# Reshaping a nanobody, swap by swap

Our target was a PPC domain-containing protein from the Bacillus cereus group.

Target sequence: MRGSLLGDDSLDVYKFTVAEPRNLHIAVQNENKIGMTWVLHHESDLQQYVAYGKEQGDSIIESYQAKPGTYYLYVYKYTNQNGTYQLSIN

Starting nanobody: QWQLVESGGGLVQAGGSLRLSCTASGFTISNAFFGWYRQTAGNEREWVAFIDTDGETDYADSVKGRFTISRDNAKNTVYLQMNSLKPEDTAVYYCAAIRGTADLGYHWGQGTPVTVSS

Computed backbone of the complex, before any changes:
Amino acid sequence: MRGSLLGDDSLDVYKFTVAEPRNLHIAVQNENKIGMTWVLHHESDLQQYVAYGKEQGDSIIESYQAKPGTYYLYVYKYTNQNGTYQLSIN
Amino acid sequence: QWQLVESGGGLVQAGGSLRLSCTASGFTISNAFFGWYRQTAGNEREWVAFIDTDGETDYADSVKGRFTISRDNAKNTVYLQMNSLKPEDTAVYYCAAIRGTADLGYHWGQGTPVTVSS
């Protein structure tokens, strides 16, 4: 899945559902090496993330043991730079 | 309700140093990412520095090697150590927390003004 963070568009939000407990592998490929990261929330607590991406080369990656429910993945930039990214949720 | 309060700004001569503080109330900083930003009149806010919950940092090219962001979870405070200050560093400095995403905007307090004289 491909996304972009351009100009005033500093945040992309993705919603998905986990039906059975599983390990999620979330990766964002930082195609323009901008200041960006991601956080993951479960629907039960939108004030506290359950996982966040860690830099590993050009990738921002984390694995998370997910319980069932609806999740919100927030991909955002913290700099003024513009860029594109590739998102995978496996 | 949560709040961020910046402090430590002032007037300093070029080549000098200042340490800015950003103290949080209403939440524990150990679960938040932080950024420092600065703004001059008539311009958009400019990103300066970033720190994640593991203490990994990133900096704007214009301040790399001169500025250091750090956190002290026991004092619920984030710092910006500014060394080798230049007149172009003159701005109002703001901190912002990136925590729960239901609250997607950064909190922008009143800021702390820094003036660097030549």

Every structure and every change in binding that follows was predicted, not measured.

## Mutant 1

We began with two binder swaps, numbered sequentially along the chain: aspartate 54 to lysine in CDR2 and glycine 100 to asparagine in CDR3. I'd call the pair a predicted loser for binding. Asp54 had hydrogen-bonded to target Tyr52 and formed a salt bridge with target Lys54, while Gly100 had grazed target His41 and Leu46. The mutant could not be placed reliably, so repulsion between the lysines was only a plausible explanation. The starting design remained the running best.

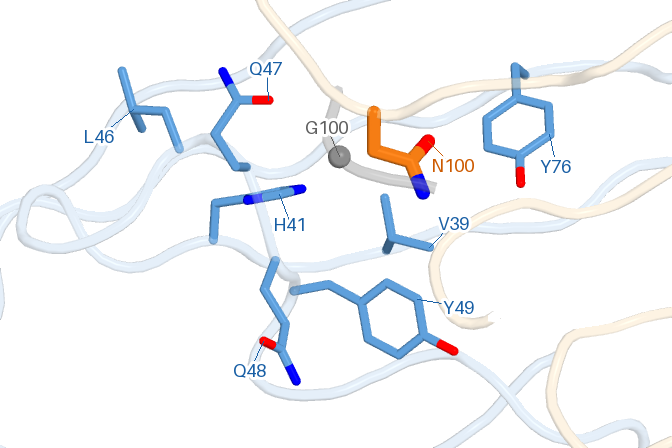
Glycine 100 to asparagine near target His41, Leu46 and Gln47, with the old side chain gray, the new one orange and target residues blue. Only one of the repeated predictions is pictured each time, with dashes for its possible hydrogen bonds; the text counts only contacts that most of the models share.

## Mutant 2

Next came asparagine 31 to lysine in CDR1 and aspartate 58 to asparagine in CDR2. The prediction flagged these as probably looser than the running best. Asn31 had leaned on and hydrogen-bonded to target Gln48, and Asp58 had done likewise with target Tyr78. Disturbing those polar partnerships may have hurt, but no trustworthy structure emerged. Neither swap was kept.

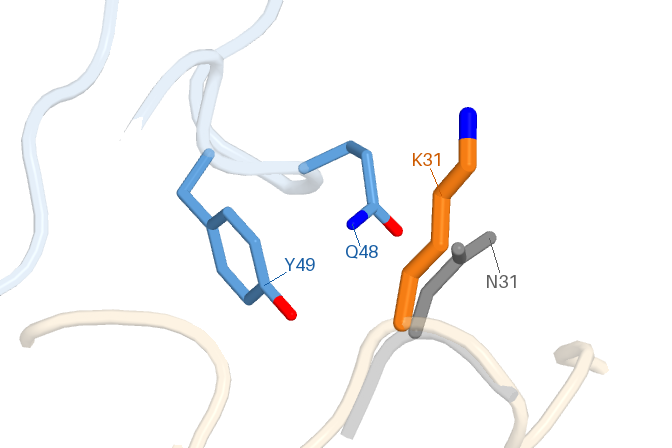
Asparagine 31 to lysine beside target Gln48 and Tyr49.

## Mutant 3

The mutant with threonine 101 to valine and alanine 102 to glycine, both in CDR3, was predicted to bind about equally well. Thr101 had rested on target Tyr74; valine also reached target His41 and Leu46, with a backbone hydrogen bond to the latter. Binder position 102 stayed marginal. The added contacts brought no evident benefit, and the running best stood.

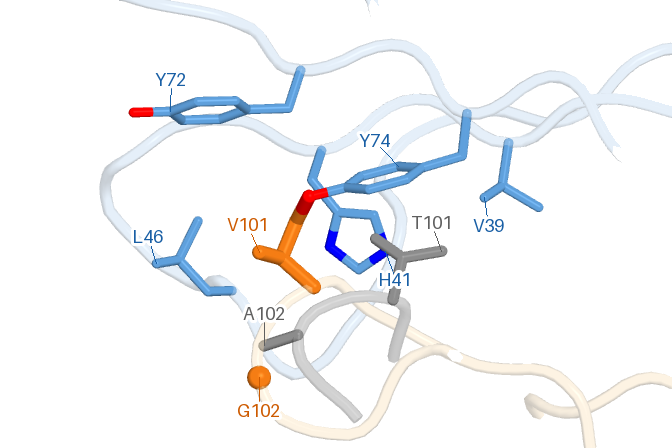
Threonine 101 to valine and alanine 102 to glycine, with target His41, Leu46 and Tyr74.

## Mutant 4

In the modelling, aspartate 52 to phenylalanine in CDR2 appeared to boost binding. The aspartate had only brushed target Tyr52, whereas the new ring settled against target Thr37, Tyr52 and Tyr78. An aromatic side chain presumably suited these tyrosines better than a charge, which is costly to pull from water. This became the running best.

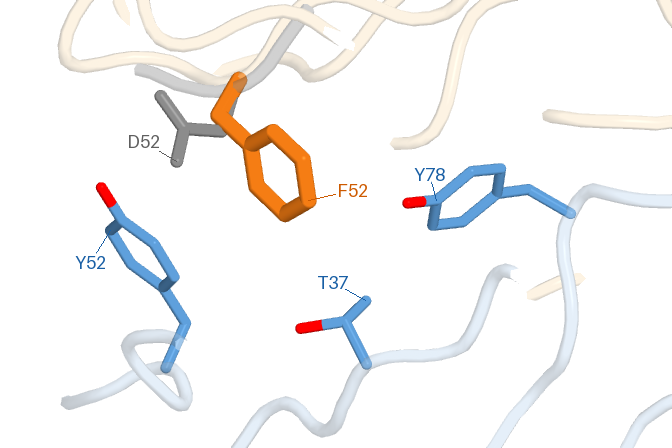
Aspartate 52 to phenylalanine among target Thr37, Tyr52 and Tyr78.

## Mutant 5

I'd call asparagine 31 to leucine, paired with glycine 100 to lysine, a predicted loss. In CDR1, leucine still lay against target Gln48 but lacked the amide that had hydrogen-bonded to it. In CDR3, Gly100's backbone had by now bonded to target His41; lysine lost that bond and merely skimmed target Leu46 and Gln47. Either loss could have mattered, and both swaps were dropped.

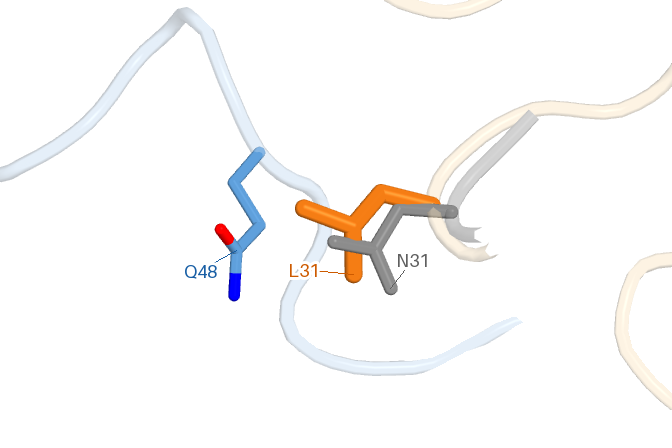
Asparagine 31 to leucine beside target Gln48.

## Mutant 6

Phenylalanine 52 to aspartate, with glycine 100 to leucine, was flagged in the prediction as probably indistinguishable from the running best. The restored aspartate touched target Tyr52 but gave up Thr37 and Tyr78, while binder Asp54 regained its salt bridge to target Lys54. Leu100 kept the backbone bond to target His41 and added hydrophobic contact with target Val39, Tyr49 and Tyr76. Those gains may have offset the missing ring. The binder retained Phe52 and Gly100.

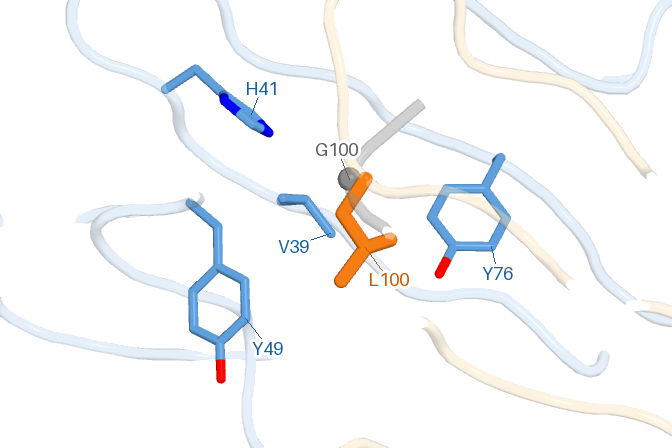
Glycine 100 to leucine with target Val39, His41, Tyr49 and Tyr76.

## Mutant 7

The mutant carrying threonine 53 to proline in CDR2 and threonine 101 to alanine in CDR3 was predicted to bind far better. Proline surrendered a hydrogen bond to target Tyr49 but nestled against both that ring and target Tyr52. Thr101 had been just grazing target Leu46; alanine fitted against target His41 and Tyr74, its backbone bonding to the histidine.

Elsewhere, binder Asn31 and Asp54 gained backbone hydrogen bonds to target Tyr49 and Tyr52, respectively, though binder Phe33 left target Thr37. Perhaps a stiffer CDR2 and a slimmer CDR3 seated more closely, but neither swap could claim the credit alone. Both entered the running best.

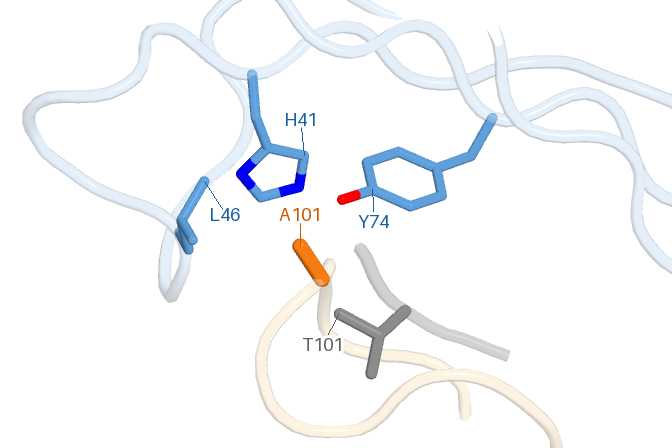
Threonine 101 to alanine with target His41, Leu46 and Tyr74.

## Mutant 8

As computed, phenylalanine 33 to tyrosine in CDR1 and tyrosine 106 to phenylalanine in CDR3 appeared to compromise binding severely. Phe33 had touched target Val39, Tyr49 and Tyr52; with a hydroxyl added, it met target Thr37 and Val39 but lost the tyrosines. Tyr106 had hydrogen-bonded to the backbone of target Lys77; with its hydroxyl removed, it made no lasting contact. One site may have disliked a hydroxyl while the other needed one. Both swaps were discarded.

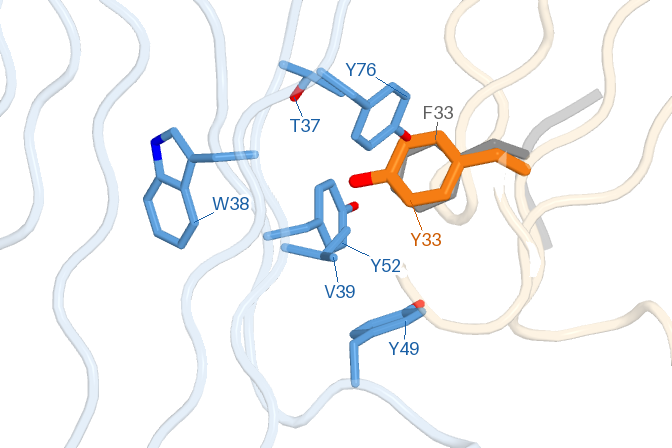
Phenylalanine 33 to tyrosine with target Thr37, Val39, Tyr49 and Tyr52.

## Mutant 9

I'd call glycine 100 to threonine neutral for predicted binding. This CDR3 glycine had hovered at the edge of target His41, Leu46 and Gln47, and threonine made firmer contact with the glutamine. There seemed to be room for a small side chain but little reward, so glycine stayed.

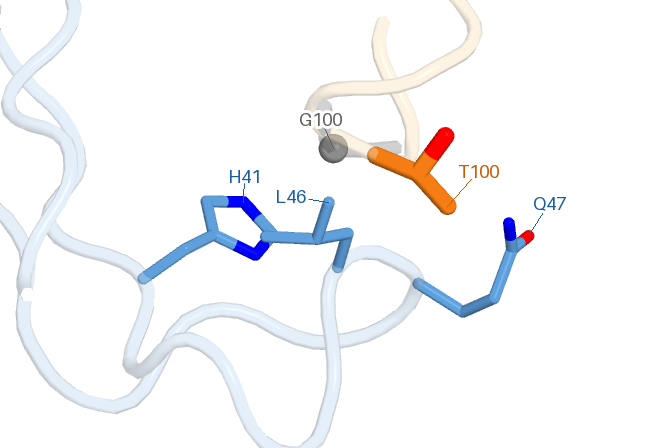
Glycine 100 to threonine near target His41, Leu46 and Gln47.

## Mutant 10

Glutamate 56 to arginine in CDR2 was flagged by the modelling as probably level with the running best. Glutamate had lacked a steady partner, while arginine reached target Glu55 and formed a salt bridge. Why no gain? Possibly the attraction only repaid the cost of shedding water and pinning down a flexible side chain. The swap was left behind.

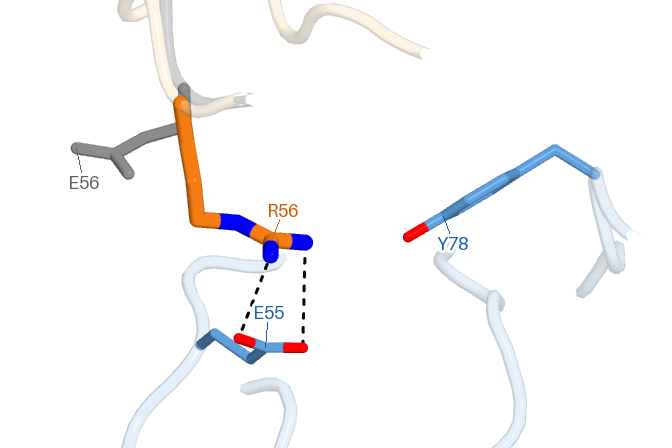
Glutamate 56 to arginine with target Glu55 and Tyr78.

## Mutant 11

The mutant with asparagine 31 to leucine and proline 53 to methionine was predicted to bind far worse. Asn31 had rested on target Gln48 and made a backbone bond to target Tyr49; leucine scarcely reached either. Methionine, like proline, touched target Tyr49 and Tyr52, but binder Phe33 traded target Tyr49 for Thr37. Losing the bond, or proline's rigidity, may have unsettled CDR1 and CDR2. The running best was unchanged.

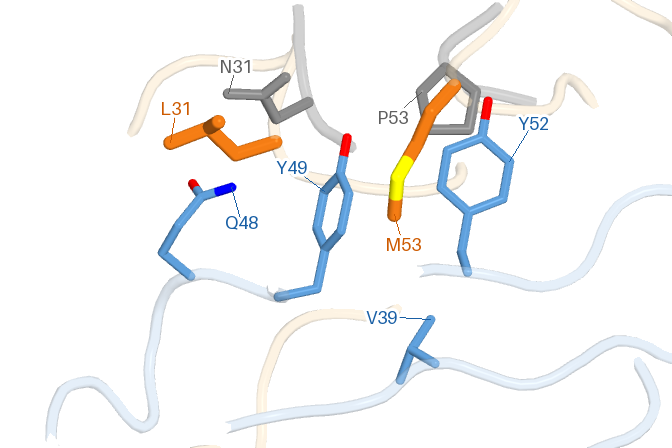
Proline 53 to methionine and asparagine 31 to leucine, with target Gln48, Tyr49 and Tyr52.

## Mutant 12

By the prediction, alanine 32 to arginine in CDR1 and leucine 104 to proline in CDR3 appeared to improve binding. Ala32 had made no consistent contact, whereas arginine hydrogen-bonded to the backbone of target Gln47. Proline preserved leucine's packing against target Leu11 and Tyr74. Nearby, binder Ala101 and Gly105 gained backbone bonds to target Tyr74 and Tyr76, respectively, suggesting a better-shaped CDR3, and binder Phe33 recovered target Thr37. The pair joined the running best.

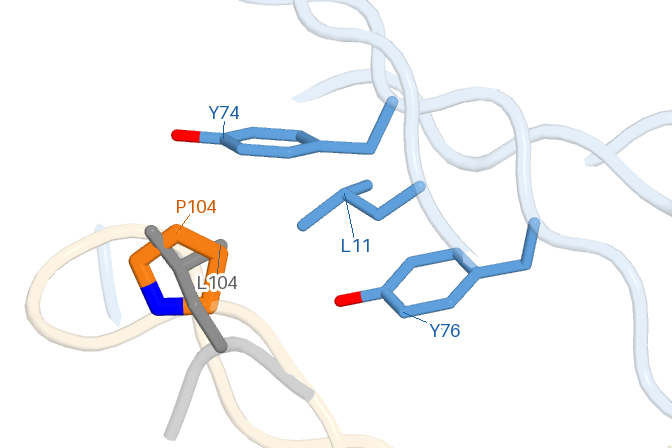
Leucine 104 to proline with target Leu11, Tyr74 and Tyr76.

## Mutant 13

I'd call arginine 32 to histidine a predicted draw. Histidine lost the bond to target Gln47 and found no stable replacement, while binder Ala102 gained a backbone bond with target Leu46. Either arginine's bond mattered little or the new one compensated. Arg32 stayed in CDR1.

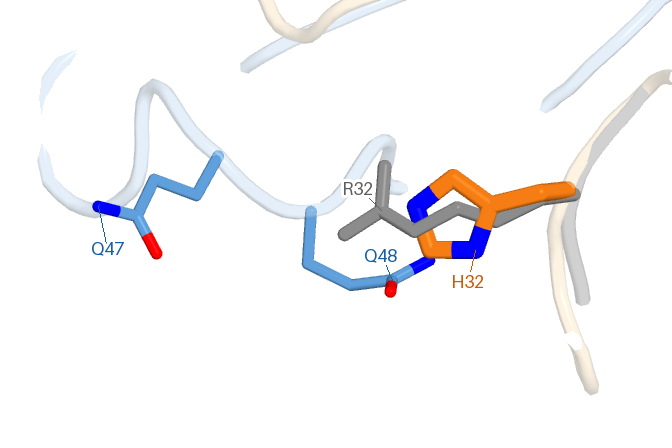
Arginine 32 to histidine near target Gln47 and Gln48.

## Mutant 14

Aspartate 58 to valine in CDR2, with isoleucine 98 to tryptophan in CDR3, was flagged as far looser than the running best in the prediction. Valine still touched target Tyr78 but could not hydrogen-bond to it. Tryptophan extended beyond isoleucine's partner, target Tyr76, onto Leu11 and Tyr74.

Although binder Ala102 gained a backbone bond with target Leu46, binder Phe33, Pro104 and Gly105 lost their respective holds on target Thr37, Leu11 and Tyr76. The bulky ring may have crowded its neighbours, and the missing bond at binder position 58 may also have hurt. Neither swap survived.

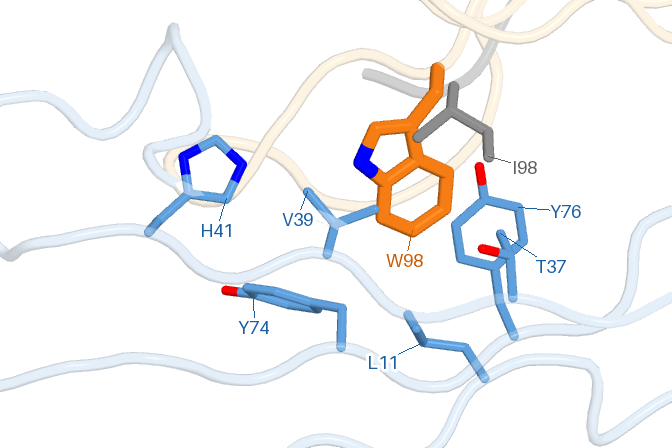
Isoleucine 98 to tryptophan with target Leu11, Tyr74 and Tyr76.

## Mutant 15

The CDR3 mutant with isoleucine 98 to leucine and alanine 101 to threonine was expected to bind worse. Leucine maintained contact with target Tyr76. Ala101 had fitted against target His41, Leu46 and Tyr74; threonine kept only the Leu46 packing and a backbone bond to Tyr74, losing the one with Leu46. That hinted at a poorer fit for threonine, without clearing leucine. The running best held.

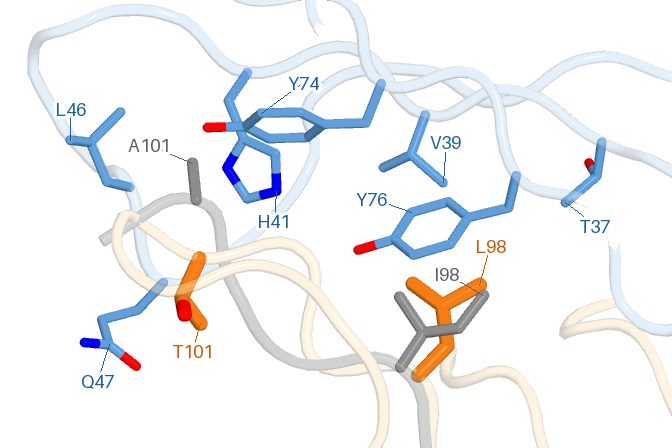
Alanine 101 to threonine and isoleucine 98 to leucine, with target His41, Leu46, Tyr74 and Tyr76.

## Mutant 16

As modelled, arginine 32 to asparagine and alanine 102 to leucine appeared to weaken binding. In CDR1, asparagine lost the bond to target Gln47. In CDR3, Ala102 had hardly met target Leu46; leucine bonded to it through the backbone and pressed against it and target Gln47. However, binder Pro104 left target Leu11, and binder Gly105 lost its bond to target Tyr76. Since histidine at binder position 32 had been tolerated, I suspected a displaced CDR3, though the swaps were not separated. Both were dropped.

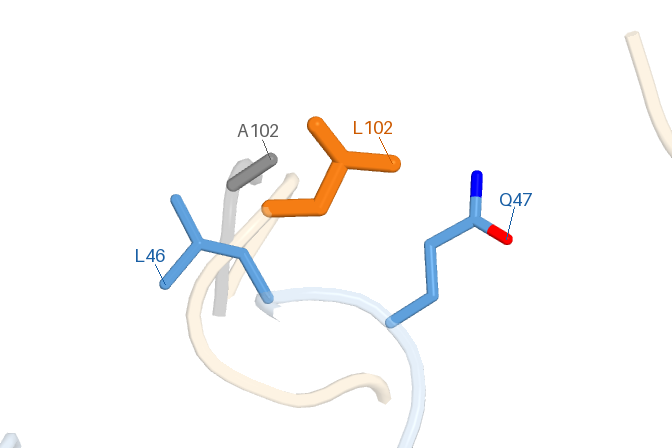
Alanine 102 to leucine beside target Leu46 and Gln47.

## What this target wanted

The overall best was mutant 12, predicted to bind far better than the start. It carried alanine 32 to arginine, aspartate 52 to phenylalanine, threonine 53 to proline, threonine 101 to alanine and leucine 104 to proline.

Final sequence: QWQLVESGGGLVQAGGSLRLSCTASGFTISNRFFGWYRQTAGNEREWVAFIFPDGETDYADSVKGRFTISRDNAKNTVYLQMNSLKPEDTAVYYCAAIRGAADPGYHWGQGTPVTVSS

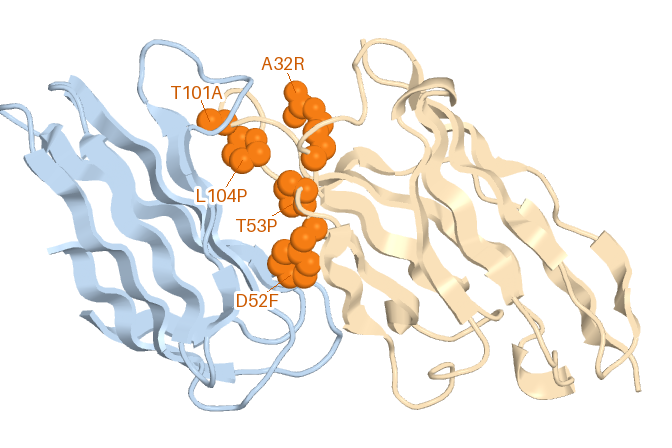
The final complex, with the target pale blue, the binder pale orange and side chains that differ from the start as orange spheres.

So what did the predictions favor? First, rings against a tyrosine-rich surface: binder Phe33 and Pro53 on target Tyr49 and Tyr52, and binder Trp47, Phe50 and Phe52 on target Tyr78. Second, a compact, largely nonpolar CDR3: Ile98 on target Tyr76, Ala101 among target His41, Leu46 and Tyr74, and Pro104 on target Leu11 and Tyr74. Of the retained swaps, only Phe52 earned its place alone.

Third, they favored preserving hydrogen bonds, from binder Asp54, Asp58 and Tyr106 to target Tyr52, Tyr78 and Lys77, respectively, and from the backbones of binder Asn31 and Gly105. Framework Tyr37 and Arg45 also bonded to the target but were never varied.

Binder positions 32, 56 and 100 tolerated some change. The swaps to be wary of, all judged in pairs, included replacing Asn31 or Asp58, putting lysine at 54, exchanging the ring types at 33 and 106, and adding bulk at 98 or 102. Extra contacts alone were often not enough: the predictions favored side chains that fitted while leaving the loops' backbone bonds to the target intact.